# Fitting a helical minibinder to a 2'-5' RNA ligase

The binder covers a surface made largely of loops on the 2'-5' RNA ligase from Actinomycetes. An N-terminal segment offers backbone groups for hydrogen bonding, a patch rich in proline and leucine offers nonpolar contact, and another loop presents a lysine among tyrosines.

Target sequence: MTADASASFVSGQTALVVPVPEAEPAVRAWRDRFDPAARAGVPAHVTVLFPFLPEPLVDAGTRAALDEIFGSHPSFDVRFEDCGRFPGLLYLAPAPDAPFRRLTEAVVARWPEAPPYGGKYEPHPHLTVAQSHDDTLLDEAEADIRTGLPFSARVSKVDLVAYTGTDWQHRTSFALR

Starting binder, 63 residues: PKFTKKEWAYFRLFNELQFEYMEELAEAGDNEEKRKEIEEMFEEMKKFFNEEFEKIYERAAKR

Backbone model:
Amino acid sequence: MTADASASFVSGQTALVVPVPEAEPAVRAWRDRFDPAARAGVPAHVTVLFPFLPEPLVDAGTRAALDEIFGSHPSFDVRFEDCGRFPGLLYLAPAPDAPFRRLTEAVVARWPEAPPYGGKYEPHPHLTVAQSHDDTLLDEAEADIRTGLPFSARVSKVDLVAYTGTDWQHRTSFALR
Amino acid sequence: PKFTKKEWAYFRLFNELQFEYMEELAEAGDNEEKRKEIEEMFEEMKKFFNEEFEKIYERAAKR
């Protein structure tokens, strides 16, 4: 089973994600097969922060702070026109990406103990389509995905999701201004 | 927060190992033998941390 990145999630992990339902027609079939997050129940999204705090620490005070932080940021429009690659990963690039980076920066400033990607990588807003060590497969996915580009989306909320040990489940939505 | 510093260290360490695992898989590419070794090692680590996290959650619920 080469979809083993989904096997890396553990119970109690949380994430802050922006859902992008407008992407689903173009990306859903590829994500269901080749994106561990999708197989674990996360719809098409741009990650704001993963991992966030362990779920038992996300209490009412933390949720209130998140609500205040995200509520101080304006809703915004984003366009997906291009694909990008990390090693073994095909993604859609949002334009502009700065509003996503500002959301990440605001959360990290408040909870520096939850650095982006465990401190391994700098944030680079993206919508994952497929993960595979097979570049030919990623090329096929990209060619298919491009028939559904460009599309636009309205970002008006950030969702808190938590891993239960078997899947990611929604916990709370936080509205942008 | 309800977690001790040691409990926090378990979460921080697991997060670092999780991303190292993904990096090692990417570096292994289509080398099936190496990928299997990496996957098996991470599965053992994951089992250990899942057990420790369950203990941590139980202690935190009692606080």

All structures and binding effects described here are computed estimates, and none has been tested by experiment. Each mutant is built from and compared with the reference, the best design so far, and its substitutions are kept only if it becomes the new reference. Substitutions always refer to the binder.

## The N-terminal segment and the nonpolar patch

Problem. What does Asn50Gln, in the second helix, do?

Solution. Predicted binding is stronger, and this mutant becomes the reference. Asparagine rests against target Val10, whereas glutamine hydrogen-bonds to the backbone of target Ser11. The extra methylene probably brings the amide within reach.

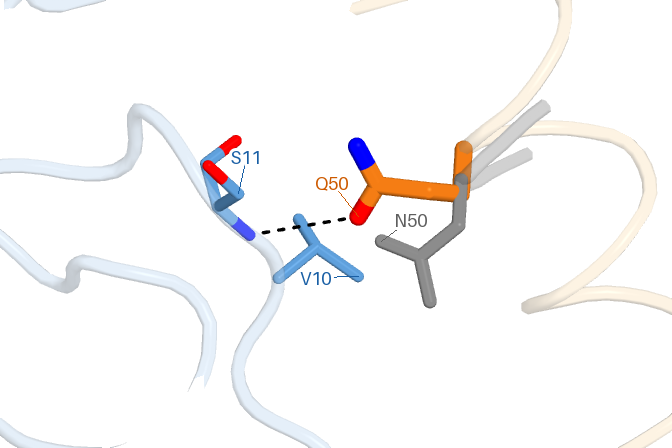
Asn50Gln, with the old side chain in gray, the new one in orange, and target Val10 and Ser11 in blue. Dashes in these pictures mark polar contacts in a single prediction; the description keeps to bonds found in a majority of the models.

Problem. How does Phe11Leu fare together with Phe53Tyr?

Solution. Predicted binding is far weaker. In the reference, binder Phe11 lies on target Pro54 and binder Phe53 on target Val10. The mutant cannot be placed reliably, so contacts cannot show whether the lost ring or the added hydroxyl is responsible.

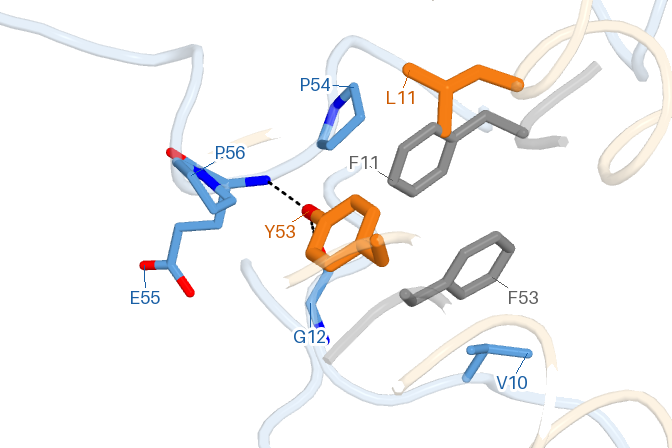
Phe53Tyr and Phe11Leu near target Val10, Gly12, Pro54 and Pro56.

Problem. What follows from Arg12Phe, in the first helix?

Solution. Binding is predicted to weaken. Arginine has no lasting contact, while phenylalanine leans on target Glu113. Binder Gln50 gains contact with target Val10, but binder Phe19 loses target Tyr121. A positive charge may suit the acidic neighbor better than a ring does.

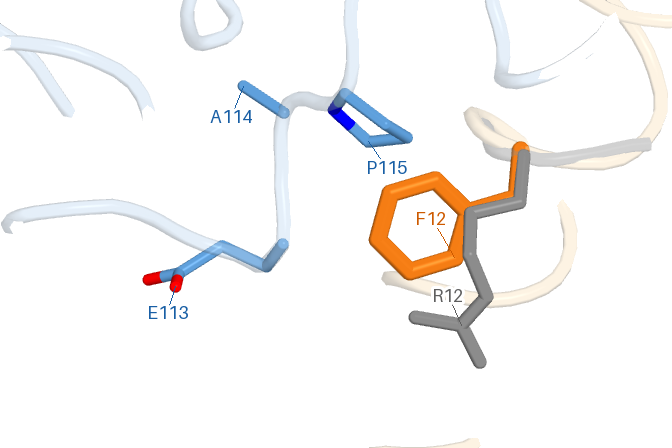
Arg12Phe beside target Glu113, Ala114 and Pro115.

Problem. What happens with Phe3Leu, in the opening loop, and Gln18Leu, in the first helix?

Solution. The pair weakens predicted binding. Binder Leu3 keeps target Leu57 but loses Pro54. Binder Leu18 still touches target Ser8 but, lacking an amide, cannot make glutamine's hydrogen bonds to the target's Ser8 backbone and Gln13. Binder Tyr57 also loses its bond to target Ser11. Either substitution could be costly.

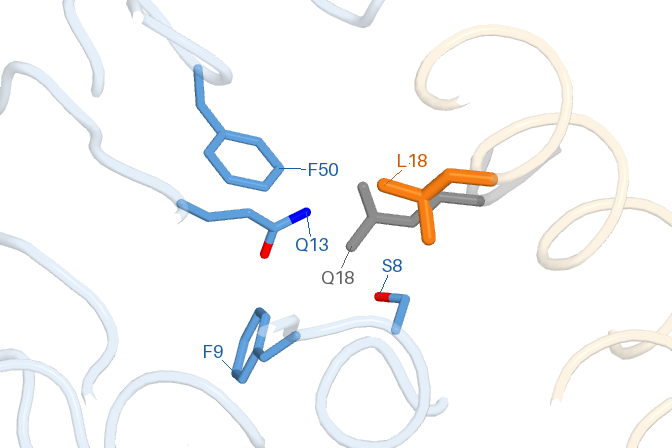
Gln18Leu among target Ser8, Phe9, Gln13 and Phe50.

Problem. How does the second helix respond to Arg35Tyr and Phe53Val?

Solution. Predicted binding is much weaker. Binder Arg35 only grazes target Thr2 and His133, and tyrosine finds no regular partner. Valine loses the contact that phenylalanine makes with target Val10. Although binder Phe49 now touches Val10, contacts with target Ala7 and Ser8 are lost elsewhere, suggesting a looser hold on this segment.

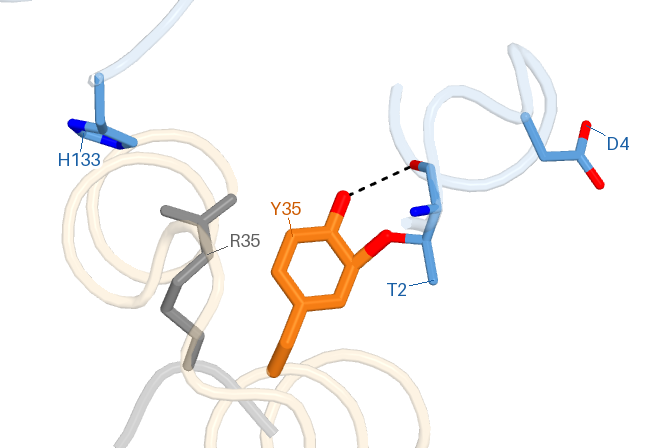
Arg35Tyr with target Thr2, Asp4 and His133.

## The lysine loop and the first helix

Problem. What is the combined effect of Pro1Ala, Phe19Ile, Glu23Leu and Arg35Asn?

Solution. Weaker binding is predicted. Binder Phe19 nestles among target Phe50, Pro51, Tyr117, Lys120 and Tyr121, of which isoleucine retains only Tyr117. Uncharged binder Leu23 gives up the salt bridge to target Lys120. These losses seem likelier causes than the peripheral changes at binder positions 1 and 35, though none is tested alone.

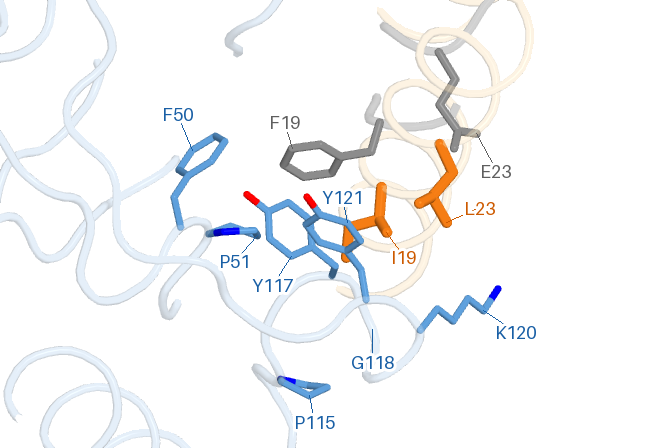
Phe19Ile and Glu23Leu near target Phe50, Pro51, Tyr117, Lys120 and Tyr121.

Problem. What results from Trp8Phe, Arg12Tyr, Gln18Ser and Arg35Asp?

Solution. Predicted binding is far weaker, with no dependable bound arrangement. In the reference, binder Trp8 spans target Pro54, Leu57 and Glu113, and binder Gln18 links target Ser8 and Gln13. Smaller side chains may fall short at both sites, but the four effects cannot be separated.

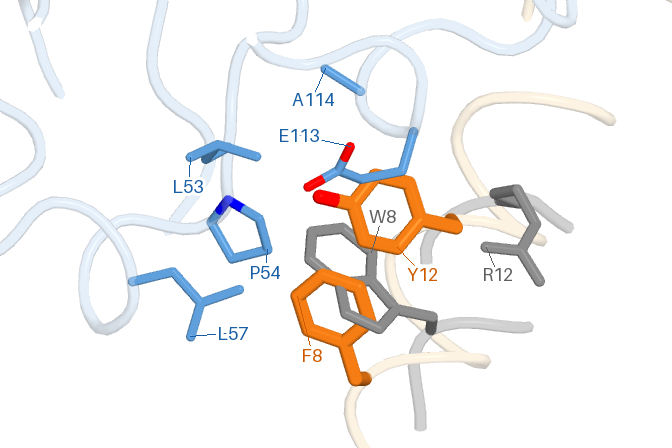
Trp8Phe and Arg12Tyr near target Leu53, Pro54, Leu57 and Glu113.

## Around target Pro54 and Ser8

Problem. What does Phe3Tyr do on its own?

Solution. It weakens predicted binding greatly. Phenylalanine sits against target Pro54 and Leu57, and an added hydroxyl may be costly to bury there. The mutant's placement is too uncertain to confirm this.

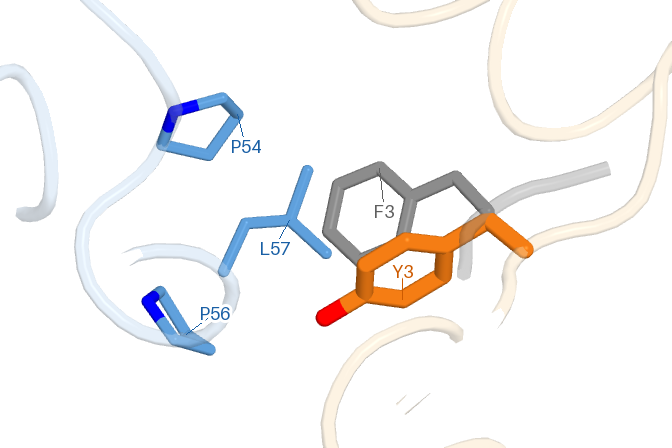
Phe3Tyr beside target Pro54, Pro56 and Leu57.

Problem. How does Gln18His compare with the reference?

Solution. Its predicted binding is far weaker. Histidine touches target Ser8 but loses the hydrogen bonds to that residue's backbone and to target Gln13. Neighboring binder Phe19 also loses target Phe50 and Pro51. Polarity alone seems insufficient, with glutamine's reach and geometry likely mattering too.

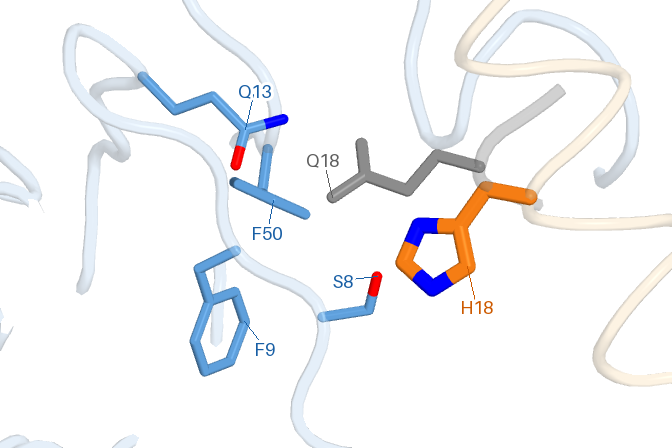
Gln18His among target Ser8, Phe9, Gln13 and Phe50.

Problem. What happens when Phe11Leu accompanies Phe42Tyr?

Solution. Predicted binding is weaker. Binder Leu11 still meets target Pro54, and binder Tyr42 adds a hydrogen bond to the backbone of target Ser8. However, binder Trp8 loses target Pro54, binder Phe53 loses target Val10, and binder Tyr57 loses its bond to target Ser11. These losses apparently outweigh the new bond.

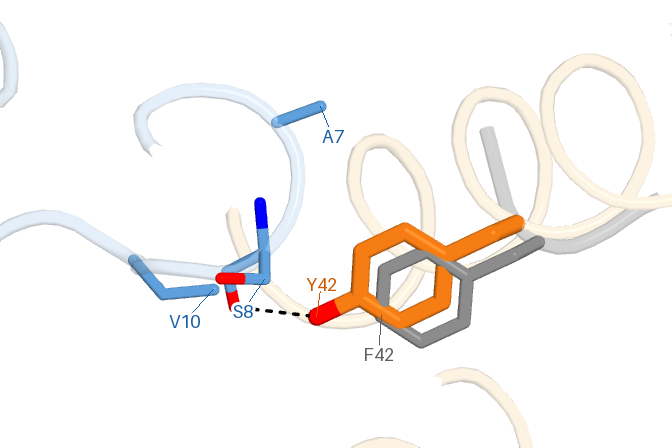
Phe42Tyr next to target Ala7, Ser8 and Val10.

Problem. What does Phe11Tyr, in the first helix, do?

Solution. It strengthens predicted binding and joins the reference. The ring stays on target Pro54, while the new hydroxyl allows a hydrogen bond to the backbone of target Phe52. Binder Asn15 also bonds to target Gln13. The benefit plausibly comes from adding polar contacts without sacrificing packing.

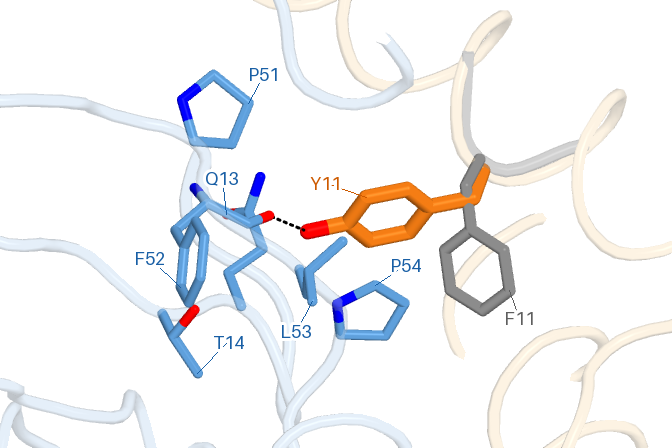
Phe11Tyr with target Gln13, Pro51, Phe52 and Pro54.

Problem. How do Phe3Met and Phe42Ser act together?

Solution. Much weaker binding is predicted. Methionine preserves the contacts with target Pro54 and Leu57, but serine hardly reaches target Ser8, which binder Tyr21 also loses. Poorer packing around Ser8 is a likely cause, though flexible methionine may contribute.

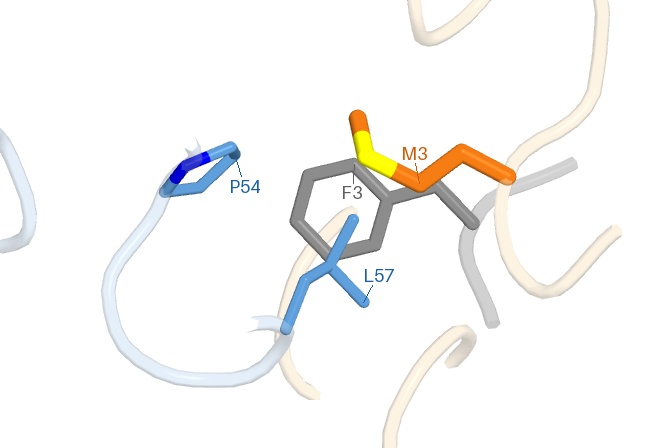
Phe3Met beside target Pro54 and Leu57.

Problem. What comes of Phe14Val, Glu43Gln, Lys46Gly and Phe53Trp, spread over both helices?

Solution. Predicted binding is far weaker, and the binder shifts on the target. Glycine removes the lysine's packing and its hydrogen bonds to the backbone of target Ala7 and Phe9, and may also destabilize the helix. Binder Val14 still touches target Val10, and binder Gln43 has no stable partner. Binder Trp53 adds contacts with target Pro54 and Ser11, evidently too little to rescue the combination.

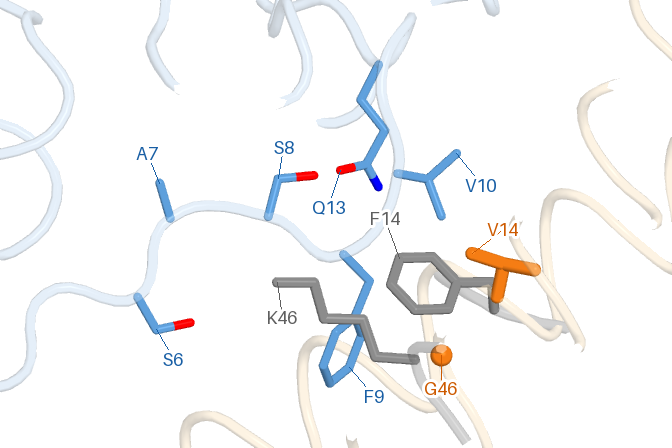
Lys46Gly and Phe14Val along target Ser6 to Val10, with Gln13.

Problem. What do Phe14Tyr and Met22Lys, both in the first helix, bring?

Solution. Predicted binding is stronger, so both enter the reference. Binder Tyr14 remains against target Val10 and gains a hydrogen bond to the backbone of target Ser8. Binder position 22 trades contact with target Ala5 for a faint touch on Gln131. The hydroxyl is an appealing explanation, but its effect is not isolated.

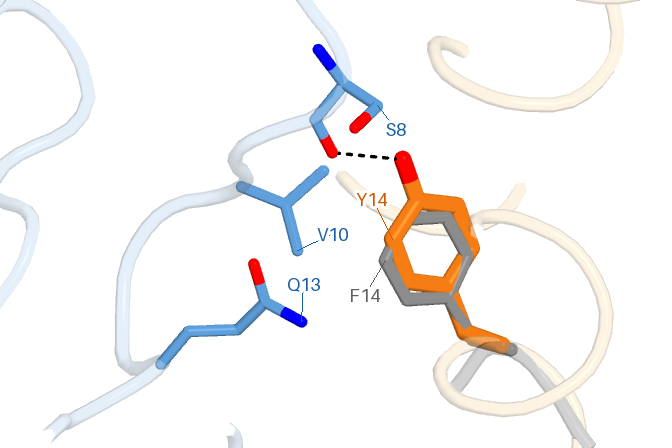
Phe14Tyr with target Ser8, Val10 and Gln13.

## The charged rim and the surface near target Gln13

Problem. What is the effect of Arg12Gln alone?

Solution. Binding is predicted to be weaker. Arginine only brushes target Glu113, whereas glutamine hydrogen-bonds to its backbone, so the contacts do not explain the result. As with phenylalanine here, losing a longer-range charge attraction may matter.

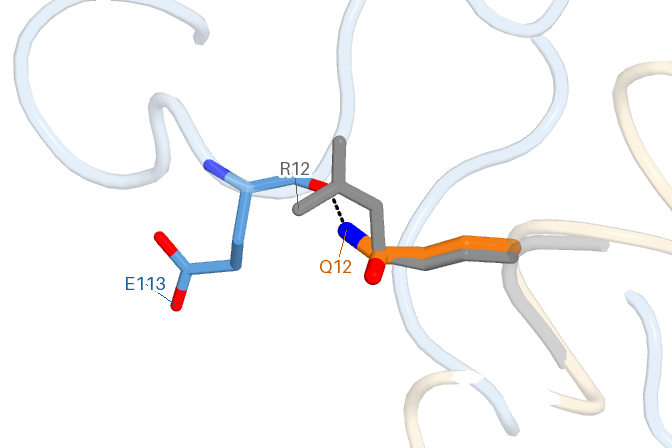
Arg12Gln beside target Glu113.

Problem. What if Arg12Gln comes with Glu23Asp, Asp30Gly and Lys46Arg?

Solution. Predicted binding is stronger, and all four pass into the reference. Binder Asp23 keeps the salt bridge to target Lys120 and adds a hydrogen bond to target Tyr121. Binder Arg46 lies on target Ser8 and Val10 but loses lysine's bond to target Ala7. In the binder's loop, position 30 still only skims target His133. Gln12 bonds as in the previous mutant, where it is unfavorable, so the gain presumably depends on one or more of its companions.

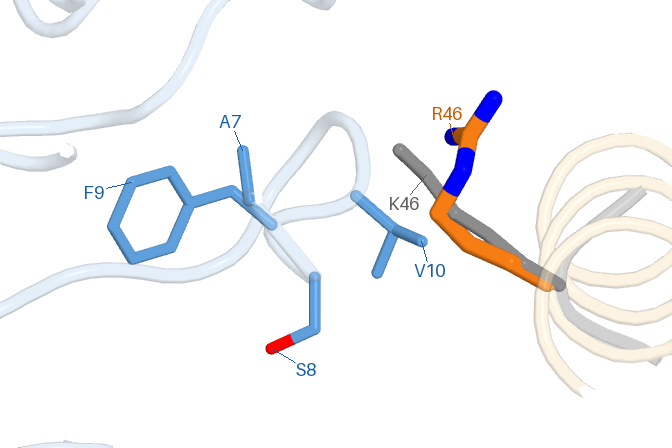
Lys46Arg along target Ala7, Ser8, Phe9 and Val10.

Problem. How does Tyr11Trp fare alongside Met45Ile?

Solution. The pair gives stronger predicted binding and becomes the reference. Tryptophan keeps target Gln13 and Pro54 and reaches Gly12, while giving up target Leu53 and the bond to Phe52. Binder Gln18 gains packing on target Ser8, and binder Gln12 loses its bond to target Glu113. The broader ring may fit better, although binder Ile45, with no persistent target contact, could help indirectly.

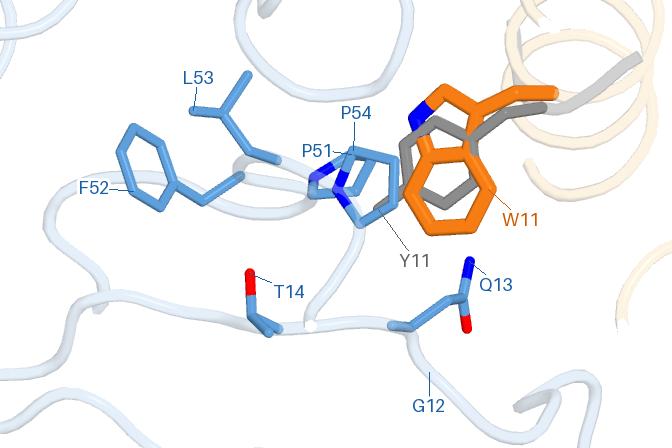
Tyr11Trp with target Gly12, Gln13, Phe52 and Pro54.

## The whole interface

This last reference is the best design overall, with a confidently modeled interface and far stronger predicted binding than the start. It carries Phe11Trp, Arg12Gln, Phe14Tyr, Met22Lys, Glu23Asp, Asp30Gly, Met45Ile, Lys46Arg and Asn50Gln.

Final sequence: PKFTKKEWAYWQLYNELQFEYKDELAEAGGNEEKRKEIEEMFEEIRKFFQEEFEKIYERAAKR

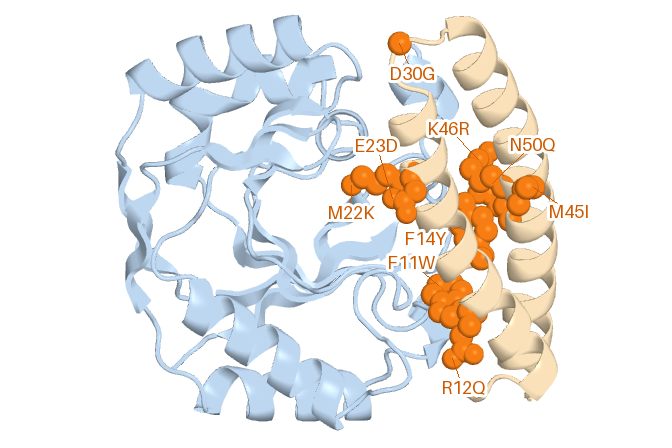
The final complex, with the target in pale blue, the binder in pale orange, and side chains that differ from the start as orange spheres.

The predictions favor aromatic cover over the target's Pro54 and Leu57 patch, supplied by binder Phe3, Trp8 and tyrosine or tryptophan at position 11. Along target Ser8 to Ser11, they favor side chains that reach the backbone with hydrogen bonds, namely binder Tyr14, Gln18, Arg46, Gln50 and Tyr57, supported by the rings of Phe42 and Phe53. At target Lys120 and Tyr121, they favor binder Phe19 and an acidic residue at position 23.

Single substitutions argue against tyrosine at binder position 3, histidine at 18, and phenylalanine or glutamine alone at 12. Combined ones caution, less directly, against shrinking the side chains at 8, 19, 42, 46 and 53. A new hydrogen bond does not ensure stronger predicted binding, and it looks most useful when the surrounding packing and charge pairing survive.